# Fitting a helix to the strands of CheW

A glutamate places its negative charge right beside a leucine and a valine on one strand of CheW, a chemotaxis protein from Gammaproteobacteria. A binder that settles here has to accommodate charged and greasy surfaces side by side, along with a nearby loop bearing an aspartate. Our starting design is a 92-residue minibinder that meets this site with its third helix.

Target sequence: MRSRAVTTVEAAATAEHLQVLSFVLDDEWFGVEISGIQEVLEYRRITQVPRTPDFMLGVINLRGKVIPVVDLRQHFRMQVTEPTIDTCIVIVNVEVDGEDTPLGILTDRVQEVVELDGADISPAPRIGNRIDSQFIEGMARYDEHFIILLRLSEIFSSDELQSVISGSERQPEARTEHAME

Starting binder: PTPAERLLRLKDDSLRRIDAAIAVYIAAGGDDDAGDDVDALLDDWERDLDALAAQVDPDDPAAVRALHTVTMYHSVKRIPFRQLRRHMRAAR

In silico complex, binder last:
Amino acid sequence: MRSRAVTTVEAAATAEHLQVLSFVLDDEWFGVEISGIQEVLEYRRITQVPRTPDFMLGVINLRGKVIPVVDLRQHFRMQVTEPTIDTCIVIVNVEVDGEDTPLGILTDRVQEVVELDGADISPAPRIGNRIDSQFIEGMARYDEHFIILLRLSEIFSSDELQSVISGSERQPEARTEHAME
Amino acid sequence: PTPAERLLRLKDDSLRRIDAAIAVYIAAGGDDDAGDDVDALLDDWERDLDALAAQVDPDDPAAVRALHTVTMYHSVKRIPFRQLRRHMRAAR
Repeated sequence: MRSRAVTTVEAAATAEHLQVLSFVLDDEWFGVEISGIQEVLEYRRITQVPRTPDFMLGVINLRGKVIPVVDLRQHFRMQVTEPTIDTCIVIVNVEVDGEDTPLGILTDRVQEVVELDGADISPAPRIGNRIDSQFIEGMARYDEHFIILLRLSEIFSSDELQSVISGSERQPEARTEHAME
Repeated sequence: PTPAERLLRLKDDSLRRIDAAIAVYIAAGGDDDAGDDVDALLDDWERDLDALAAQVDPDDPAAVRALHTVTMYHSVKRIPFRQLRRHMRAAR
């Protein structure tokens, strides 16, 4: 109980049942506990911000707030496809330097809220090999699928996120291209 | 009841009704009348939420937190159901 795993278990098991929003990235099923979700939006045009990392799609305007939108498929080296009528933006709250910061996650499709028993969550197996286990809270079996539960604080608590937010408020004019291999 | 309690009660009542209606919709194989019933409940929820939201005192932090919570749950039910409905229709 006093190990580093205690912090993760406490965050994941603070409720008798966990409710997660299930969504799809590149045909893989992912989930985020709904306590970390602000809202789900239908896809809308994303305004690009020049000279940002490849995972940063740009920004959207949500009720007067400028919210950065990220593409986890690029972060996880998954197949990236064009938006469809099923594409959604999930607004999550991530803690950045002690403050909750809204951030949009582009998803291929949002599925449903699933109630999970904490006992149904297993440690991350070596499935996919593309996703660093530090970003995975666990794996949950649902129907005939596994849902990869994401650890949001580990994905978005870096200087990269803050740098992009700051860049969206500054001079976006520079035309230096950064090719992704 | 307090404004926060009214908001959270709306959430609990709405979730119970929505979840039951979605179960009926799924069991009916995505029937359009059953889908219309779910959408009507979501619209009722949004209307009731807007009415309560208009009465929230921004200096009442419990009511503000409850408003954000209920708003989040509504979107988490509306958008995934819309996606499910699109897929069910395409499967026919």

Nothing here is measured in a lab: the structures are computed, and each effect is judged from the predicted interface.

At the start, binder residues Met72, Tyr73, Val76, Ile79 and Pro80 form a mostly hydrophobic face, and Ser75 hydrogen-bonds to the target's backbone. Farther along the helix, Arg82 and Arg86 pair with the target's Glu42, while Gln83 and His87 meet its Asp86. Each candidate is made from, and compared with, the baseline, meaning the best design so far.

## 1. I79F

I79F is predicted to destabilize the complex. The binder's Ile79, on helix 3, rests against target Val40, and the larger phenylalanine also reaches Leu41, Glu42 and Cys88. Meanwhile, binder Arg82 stops packing against Glu42, Arg86 loses its salt bridge to it, and Gln83 loses its hydrogen bond to the backbone of target Asp86. The ring seems to gain its contacts at the expense of its polar neighbours.

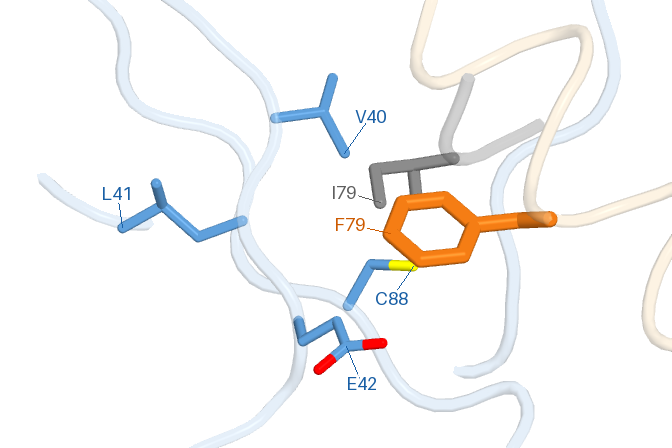
I79F beside target Val40, Leu41, Glu42 and Cys88, with the old side chain in gray, the new one in orange and target residues in blue. These views use one predicted model apiece and draw its polar contacts as dashes; the text counts only contacts that most of the models share.

## 2. Q83M

Q83M is predicted to be neutral, so the baseline stays. The binder's Gln83 lies against target Asp86 and hydrogen-bonds to its backbone. Methionine gives up that bond but touches Cys88, Arg109 and Val110 as well as Asp86. The salt bridge from binder Arg86 to Glu42 also goes. Broader packing may roughly repay the lost polar contacts.

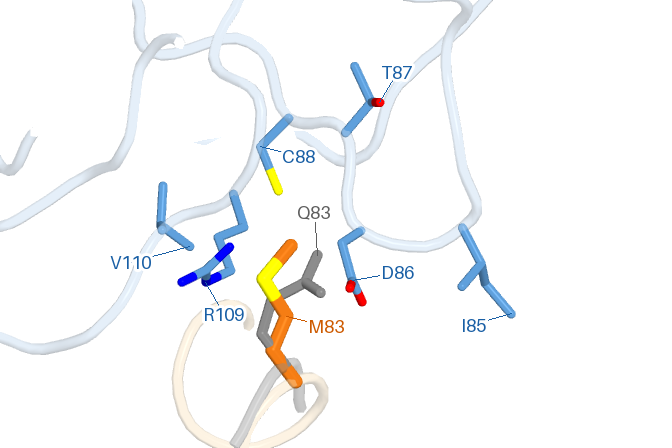
Q83M with target Asp86, Cys88, Arg109 and Val110.

## 3. I79R

With I79R, the modelled interface deteriorates. The new arginine keeps contact with target Val40 and forms a salt bridge with Glu42, but that glutamate already has two partners. Binder Arg86 loses its bridge, and Arg82 no longer packs there. As with phenylalanine, a larger residue at position 79 appears to displace existing interactions.

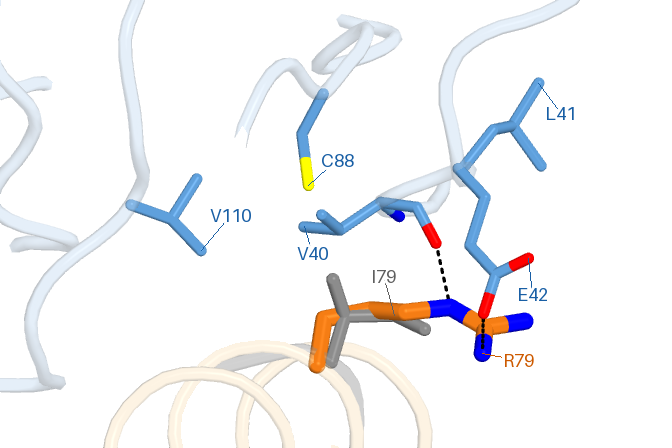
I79R among target Val40, Leu41, Glu42, Cys88 and Val110.

## 4. M72Y

M72Y is predicted to diminish binding sharply. In the baseline, the binder's Met72 lies against target Ile37 and Gln38. The tyrosine candidate cannot be placed reliably on CheW, so its contacts are unknown. Methionine is slender and flexible, and a rigid ring may not fit the same space.

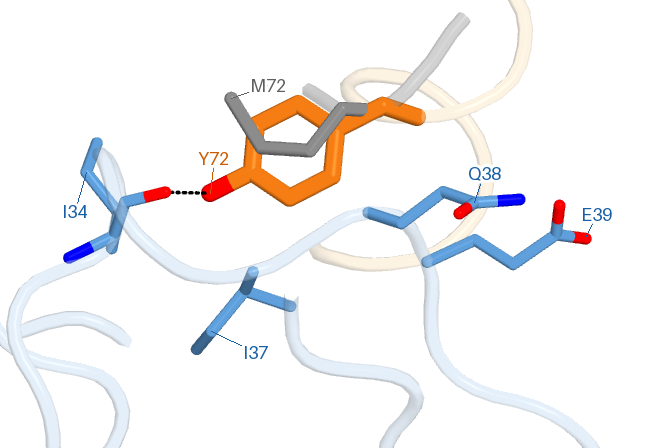
M72Y near target Ile34, Ile37, Gln38 and Glu39.

## 5. Q83D

The substitution Q83D is predicted to be deleterious. The binder loses glutamine's packing and backbone hydrogen bond at target Asp86, and now holds a negative charge close to that acidic residue. Its Arg86 also loses the salt bridge to Glu42. Repulsion between the two aspartates is a likely contributor, and the starting design remains the baseline.

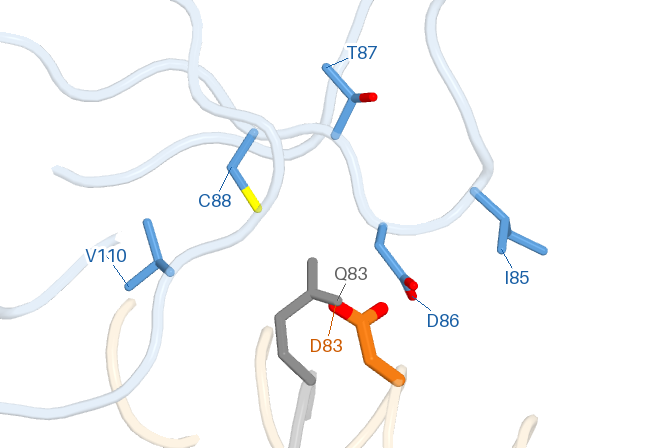
Q83D facing target Ile85, Asp86, Thr87 and Cys88.

## 6. S75T/K77D

Together, S75T/K77D are predicted to stabilize the complex, and this candidate becomes the baseline. Both positions are on helix 3. Ser75 touches target Glu39 and hydrogen-bonds to the backbone of Val40, whereas threonine, with its extra methyl group, packs against Val40. Lys77 only grazes target Val113, and its aspartate replacement finds no lasting partner.

The binder also shifts on the target. Its His68 gains hydrogen bonds to the backbone of Ile34 and Ile37, and its Thr69 meets Ile34, while Met72 leaves target Gln38 and Tyr73 leaves Ile34. This new seating may explain the gain, though this candidate alone cannot say which substitution is responsible.

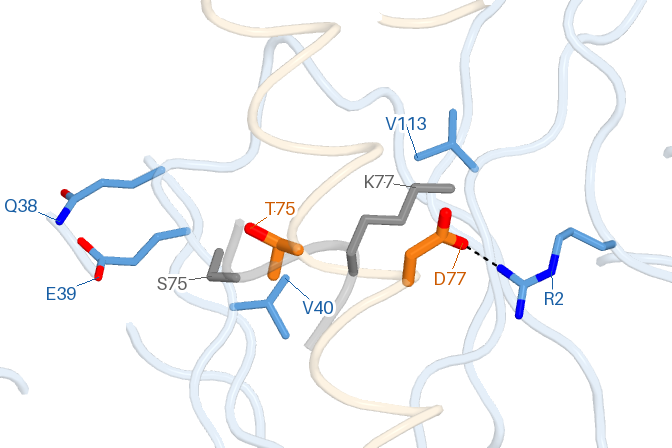
S75T/K77D with target Arg2, Gln38, Glu39, Val40 and Val113.

## 7. L10F/Q83R

The modelled interface deteriorates severely with L10F/Q83R. The binder's Leu10, on helix 1, has no regular contact with CheW. Its Gln83 now hydrogen-bonds to the backbone of both Ile85 and Asp86 in the target loop. The candidate has no dependable bound arrangement. Disturbing those bonds is a plausible cause, but the two substitutions are not separated here.

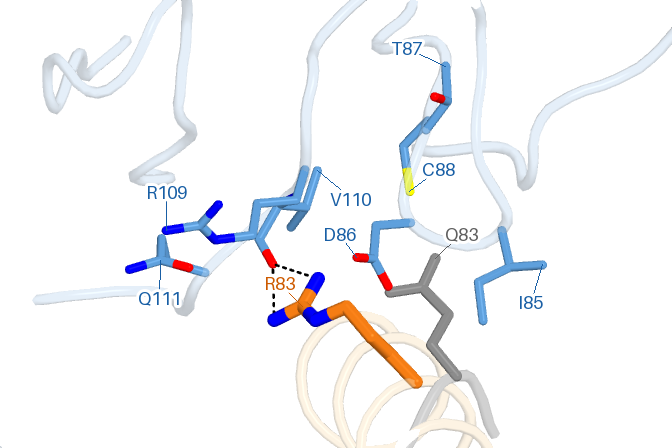
The Q83R substitution near target Ile85, Asp86, Cys88 and Arg109.

## 8. K11V/D12V

K11V/D12V is predicted to diminish binding. On helix 1, Lys11 brushes target Thr7 and its replacement brushes Ala5, while position 12 makes no consistent contact in either form. Binder Leu8 gains packing with target Ala12, and Asp77 a salt bridge with target Arg4, but Met72 loses its contact with Val113. New contacts near the target's N terminus may be poor compensation for looser packing at the main site.

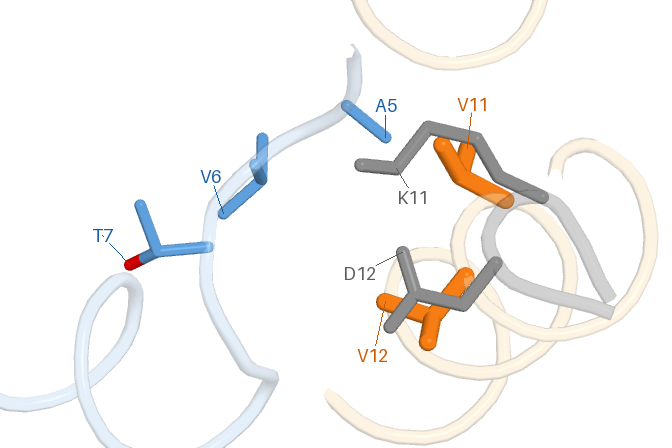
K11V/D12V alongside target Ala5, Val6 and Thr7.

## 9. Q83R

On its own, Q83R is predicted to be strongly deleterious. Again no trustworthy complex emerges, so this substitution can do the damage without L10F. Arginine might look like a natural partner for target Asp86, but the binder's glutamine bonds to the backbone of Ile85 and Asp86. A longer, charged side chain probably cannot reproduce that close fit.

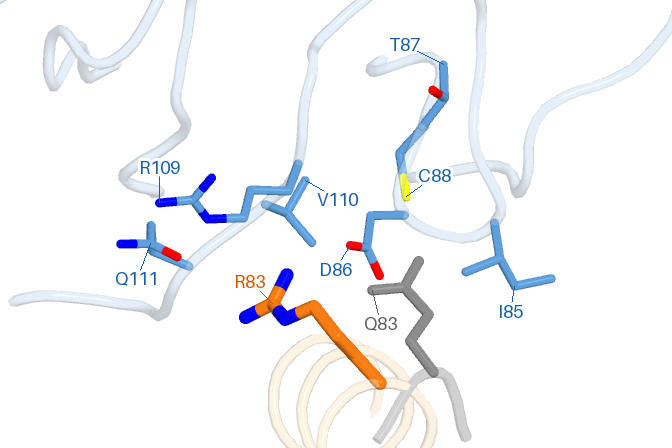
Q83R with target Ile85, Asp86, Thr87, Cys88 and Arg109.

## 10. D19N

D19N is predicted to destabilize the complex greatly. The substitution removes a negative charge from helix 1 while nearly preserving the side chain's shape. Neither aspartate nor asparagine keeps a contact with the target, so the contacts do not explain this result.

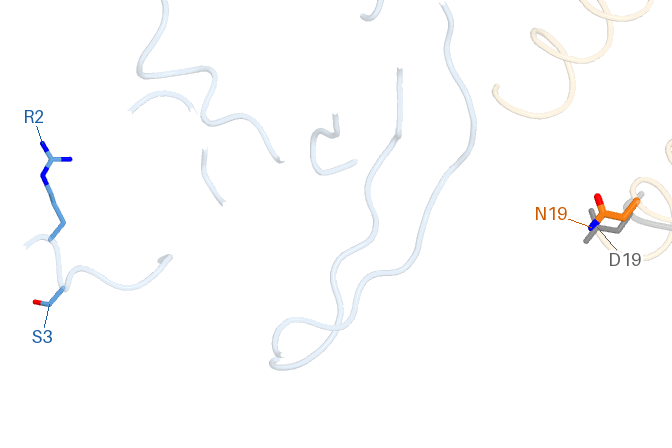
D19N shown with target Arg2 and Ser3.

## 11. Y73S/I79L

Y73S/I79L is predicted to diminish binding steeply. In the baseline, binder Tyr73 leans on target Val113, and Ile79 covers Val40, Leu41 and Glu42. Serine removes the aromatic ring, and leucine moves the side chain's branch point. Either could loosen the packing against the strands, but the candidate's placement is too uncertain to read, and neither change is isolated.

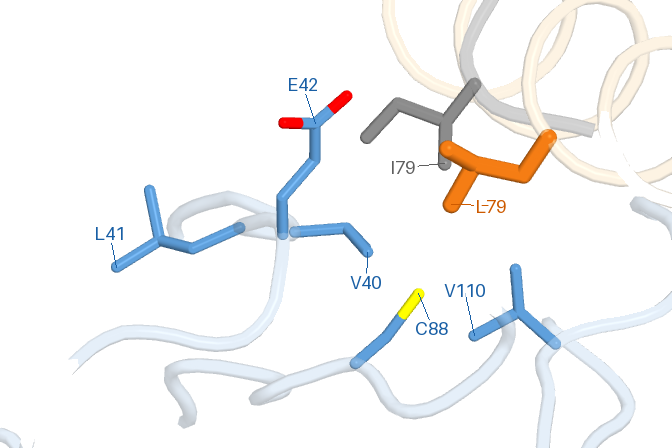
The I79L substitution beside target Val40, Leu41, Glu42, Cys88 and Val110.

## 12. Q83E

With Q83E, the modelled interface deteriorates drastically. Glutamate has almost the shape of glutamine, yet the binder no longer finds a convincing position. The swap removes the amide that can donate hydrogen bonds to the backbone of target Ile85 and Asp86, and adds a negative charge by an acidic loop. Of the replacements at position 83, only uncharged methionine is tolerated, on the earlier baseline, which suggests that this spot disfavors charge of either sign.

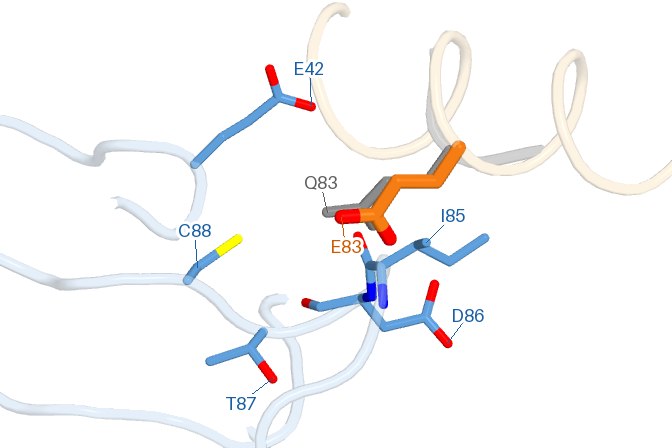
Q83E laid onto the baseline's pose, with target Glu42, Ile85, Asp86, Thr87 and Cys88.

## 13. M72Y

M72Y, now made in the shifted baseline, is again predicted to be highly deleterious. Here the binder's Met72 nestles among target Ile34, Ile37 and Val113, and tyrosine leaves the bound structure unresolved. The same outcome from two baselines supports the idea that this hydrophobic patch has little room for a bulky ring with a polar tip.

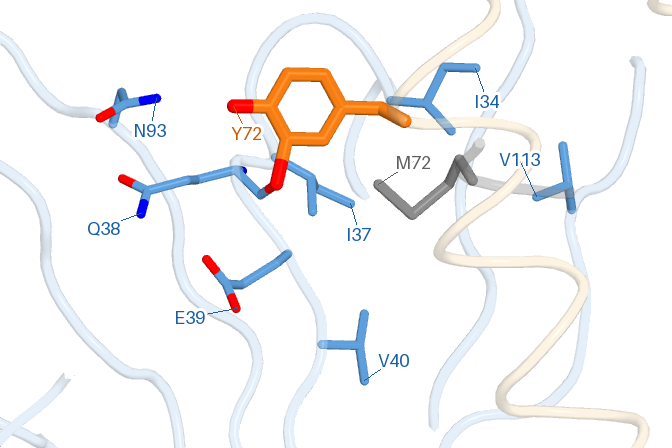
M72Y among target Ile34, Ile37, Val40 and Val113.

## 14. I22V/R82E

The pair I22V/R82E is predicted to destabilize the complex severely. Position 22, on helix 1, has no persistent target contact before or after. On helix 3, Arg82 forms a salt bridge with target Glu42, and glutamate loses it without gaining another partner. Charge reversal is the likelier cause, although an effect of Val22 on the binder's fold cannot be excluded.

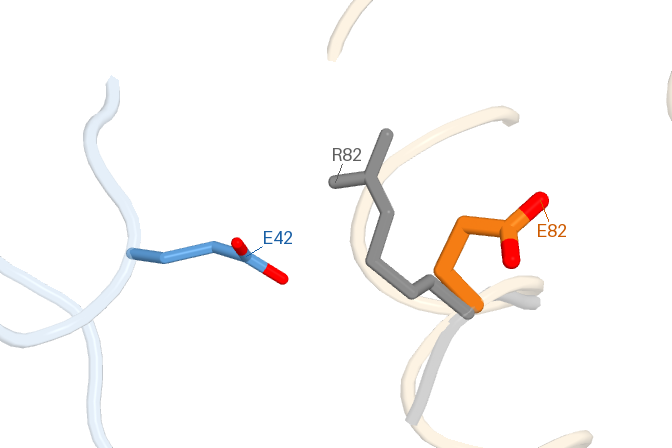
The R82E substitution and target Glu42.

## 15. M72L

M72L is predicted to diminish binding, though less than tyrosine does. Leucine keeps the contacts with target Ile34 and Ile37 but misses Val113. Elsewhere, binder His68 gains packing with target Gln38 and Arg86 with Ile85, while Gln83 loses its bond to the Ile85 backbone. Hydrophobicity alone seems insufficient at position 72, where methionine's long, unbranched chain spans all three partners.

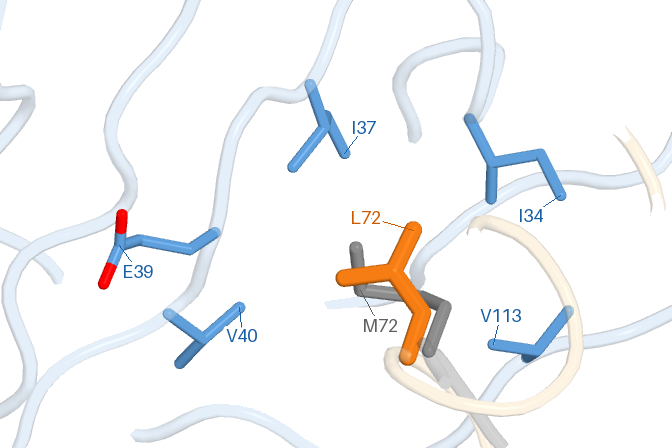
M72L with target Ile34, Ile37, Glu39, Val40 and Val113.

## 16. D12N/H68Y

Under D12N/H68Y, the modelled interface deteriorates greatly. The binder's Asp12 has no stable contact with CheW, whereas His68 hydrogen-bonds to the backbone of target Ile34 and Ile37. No reliable complex is predicted for the candidate. Tyrosine may be unable to match the geometry of histidine's ring nitrogens, but its effect cannot be separated from that of D12N.

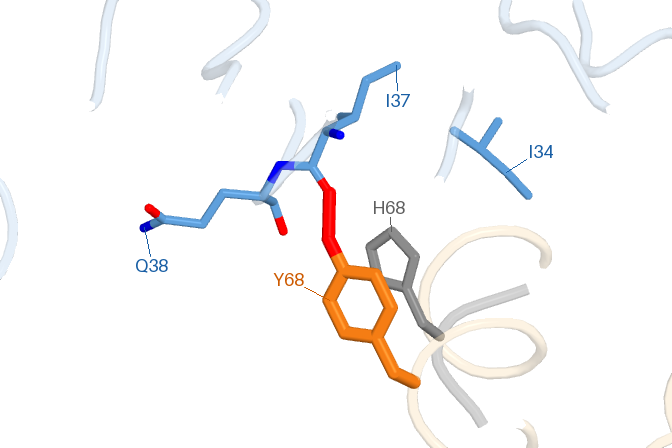
The H68Y substitution next to target Ile34, Ile37 and Gln38.

## 17. D77K

D77K is predicted to boost binding, and it is carried into the baseline. Neither side chain at this helix 3 position holds a contact with the target, so the contacts offer no explanation. Lysine generally suits helices better than aspartate, and its charge may suit an acidic site, but both ideas are conjecture.

The substitution restores the original lysine, leaving S75T as the only difference from the start. The gain in candidate 6 can therefore be assigned to threonine.

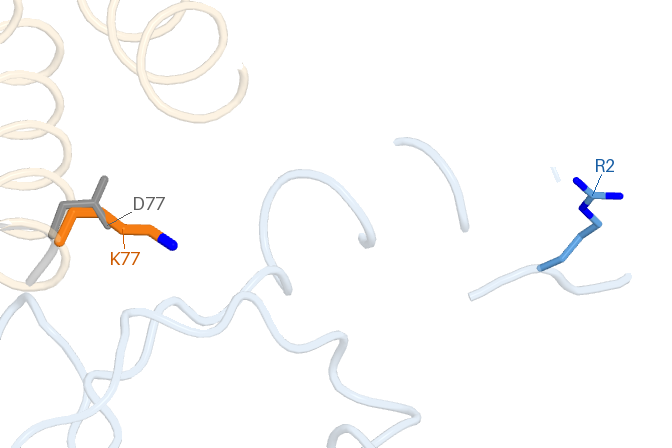
D77K shown with target Arg2.

## 18. Y73A/I79E

Y73A/I79E is predicted to be severely deleterious, and the baseline stands. Alanine removes the ring with which binder Tyr73 meets target Val113. Glutamate replaces an isoleucine that packs against target Val40 and Glu42, potentially setting a charge beside both a greasy residue and another acid. Either change could be costly, and with no credible bound structure their shares remain unknown.

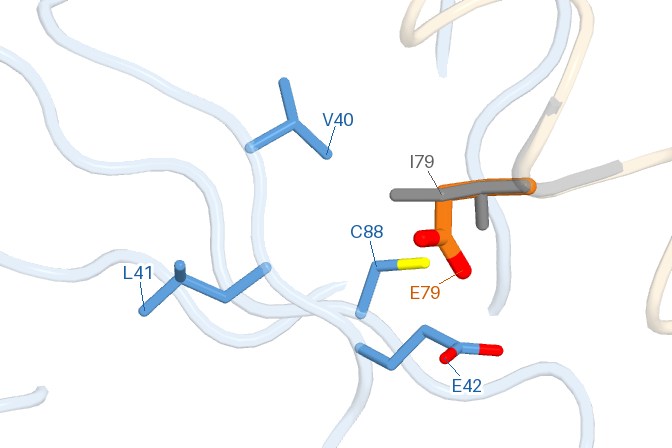
The I79E substitution laid onto the baseline's pose, with target Val40, Leu41, Glu42 and Cys88.

## What CheW wants from a binder

The best design overall is candidate 17. It differs from the start only by S75T, yet its modelled interface is greatly improved and is predicted with confidence.

Final binder: PTPAERLLRLKDDSLRRIDAAIAVYIAAGGDDDAGDDVDALLDDWERDLDALAAQVDPDDPAAVRALHTVTMYHTVKRIPFRQLRRHMRAAR

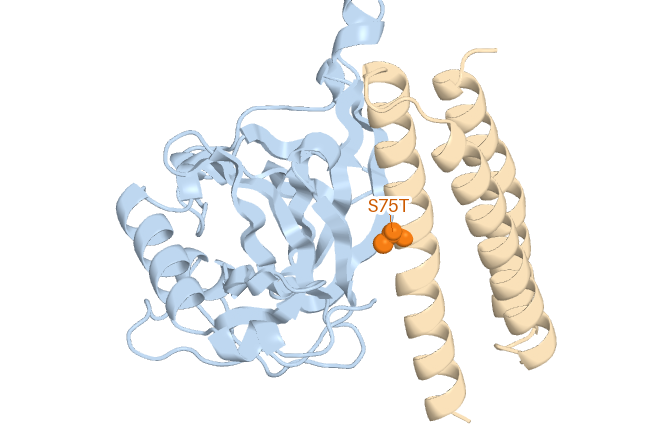
The whole final complex, with the target in pale blue, the binder in pale orange and the side chain changed by S75T as orange spheres.

The predictions favor one helix with a closely fitted hydrophobic middle and polar contacts at both ends. In the middle, they prefer flexible methionine at binder position 72, reaching target Ile34, Ile37 and Val113, with threonine at 75 and compact isoleucine at 79 against Val40. Binder Thr69, Tyr73 and Val76 complete this face, although none is tested alone.

At one end, binder His68 bonds to the backbone of target Ile34 and Ile37. At the other, Arg82 and Arg86 supply positive charge for target Glu42, while Gln83 and His87 hydrogen-bond to the loop at Ile85 and Asp86. An uncharged side chain is favored at position 83.

The predictions argue against tyrosine or leucine at binder position 72, bulkier residues at 79 and either charge at 83. With less certainty, they also disfavor an acid at 82 or the loss of His68 or Tyr73. Even helix 1 deserves care, since a change with no lasting target contact can still be costly. Above all, they favor added packing that leaves the surrounding hydrogen bonds and salt bridges at Glu42 and Asp86 intact.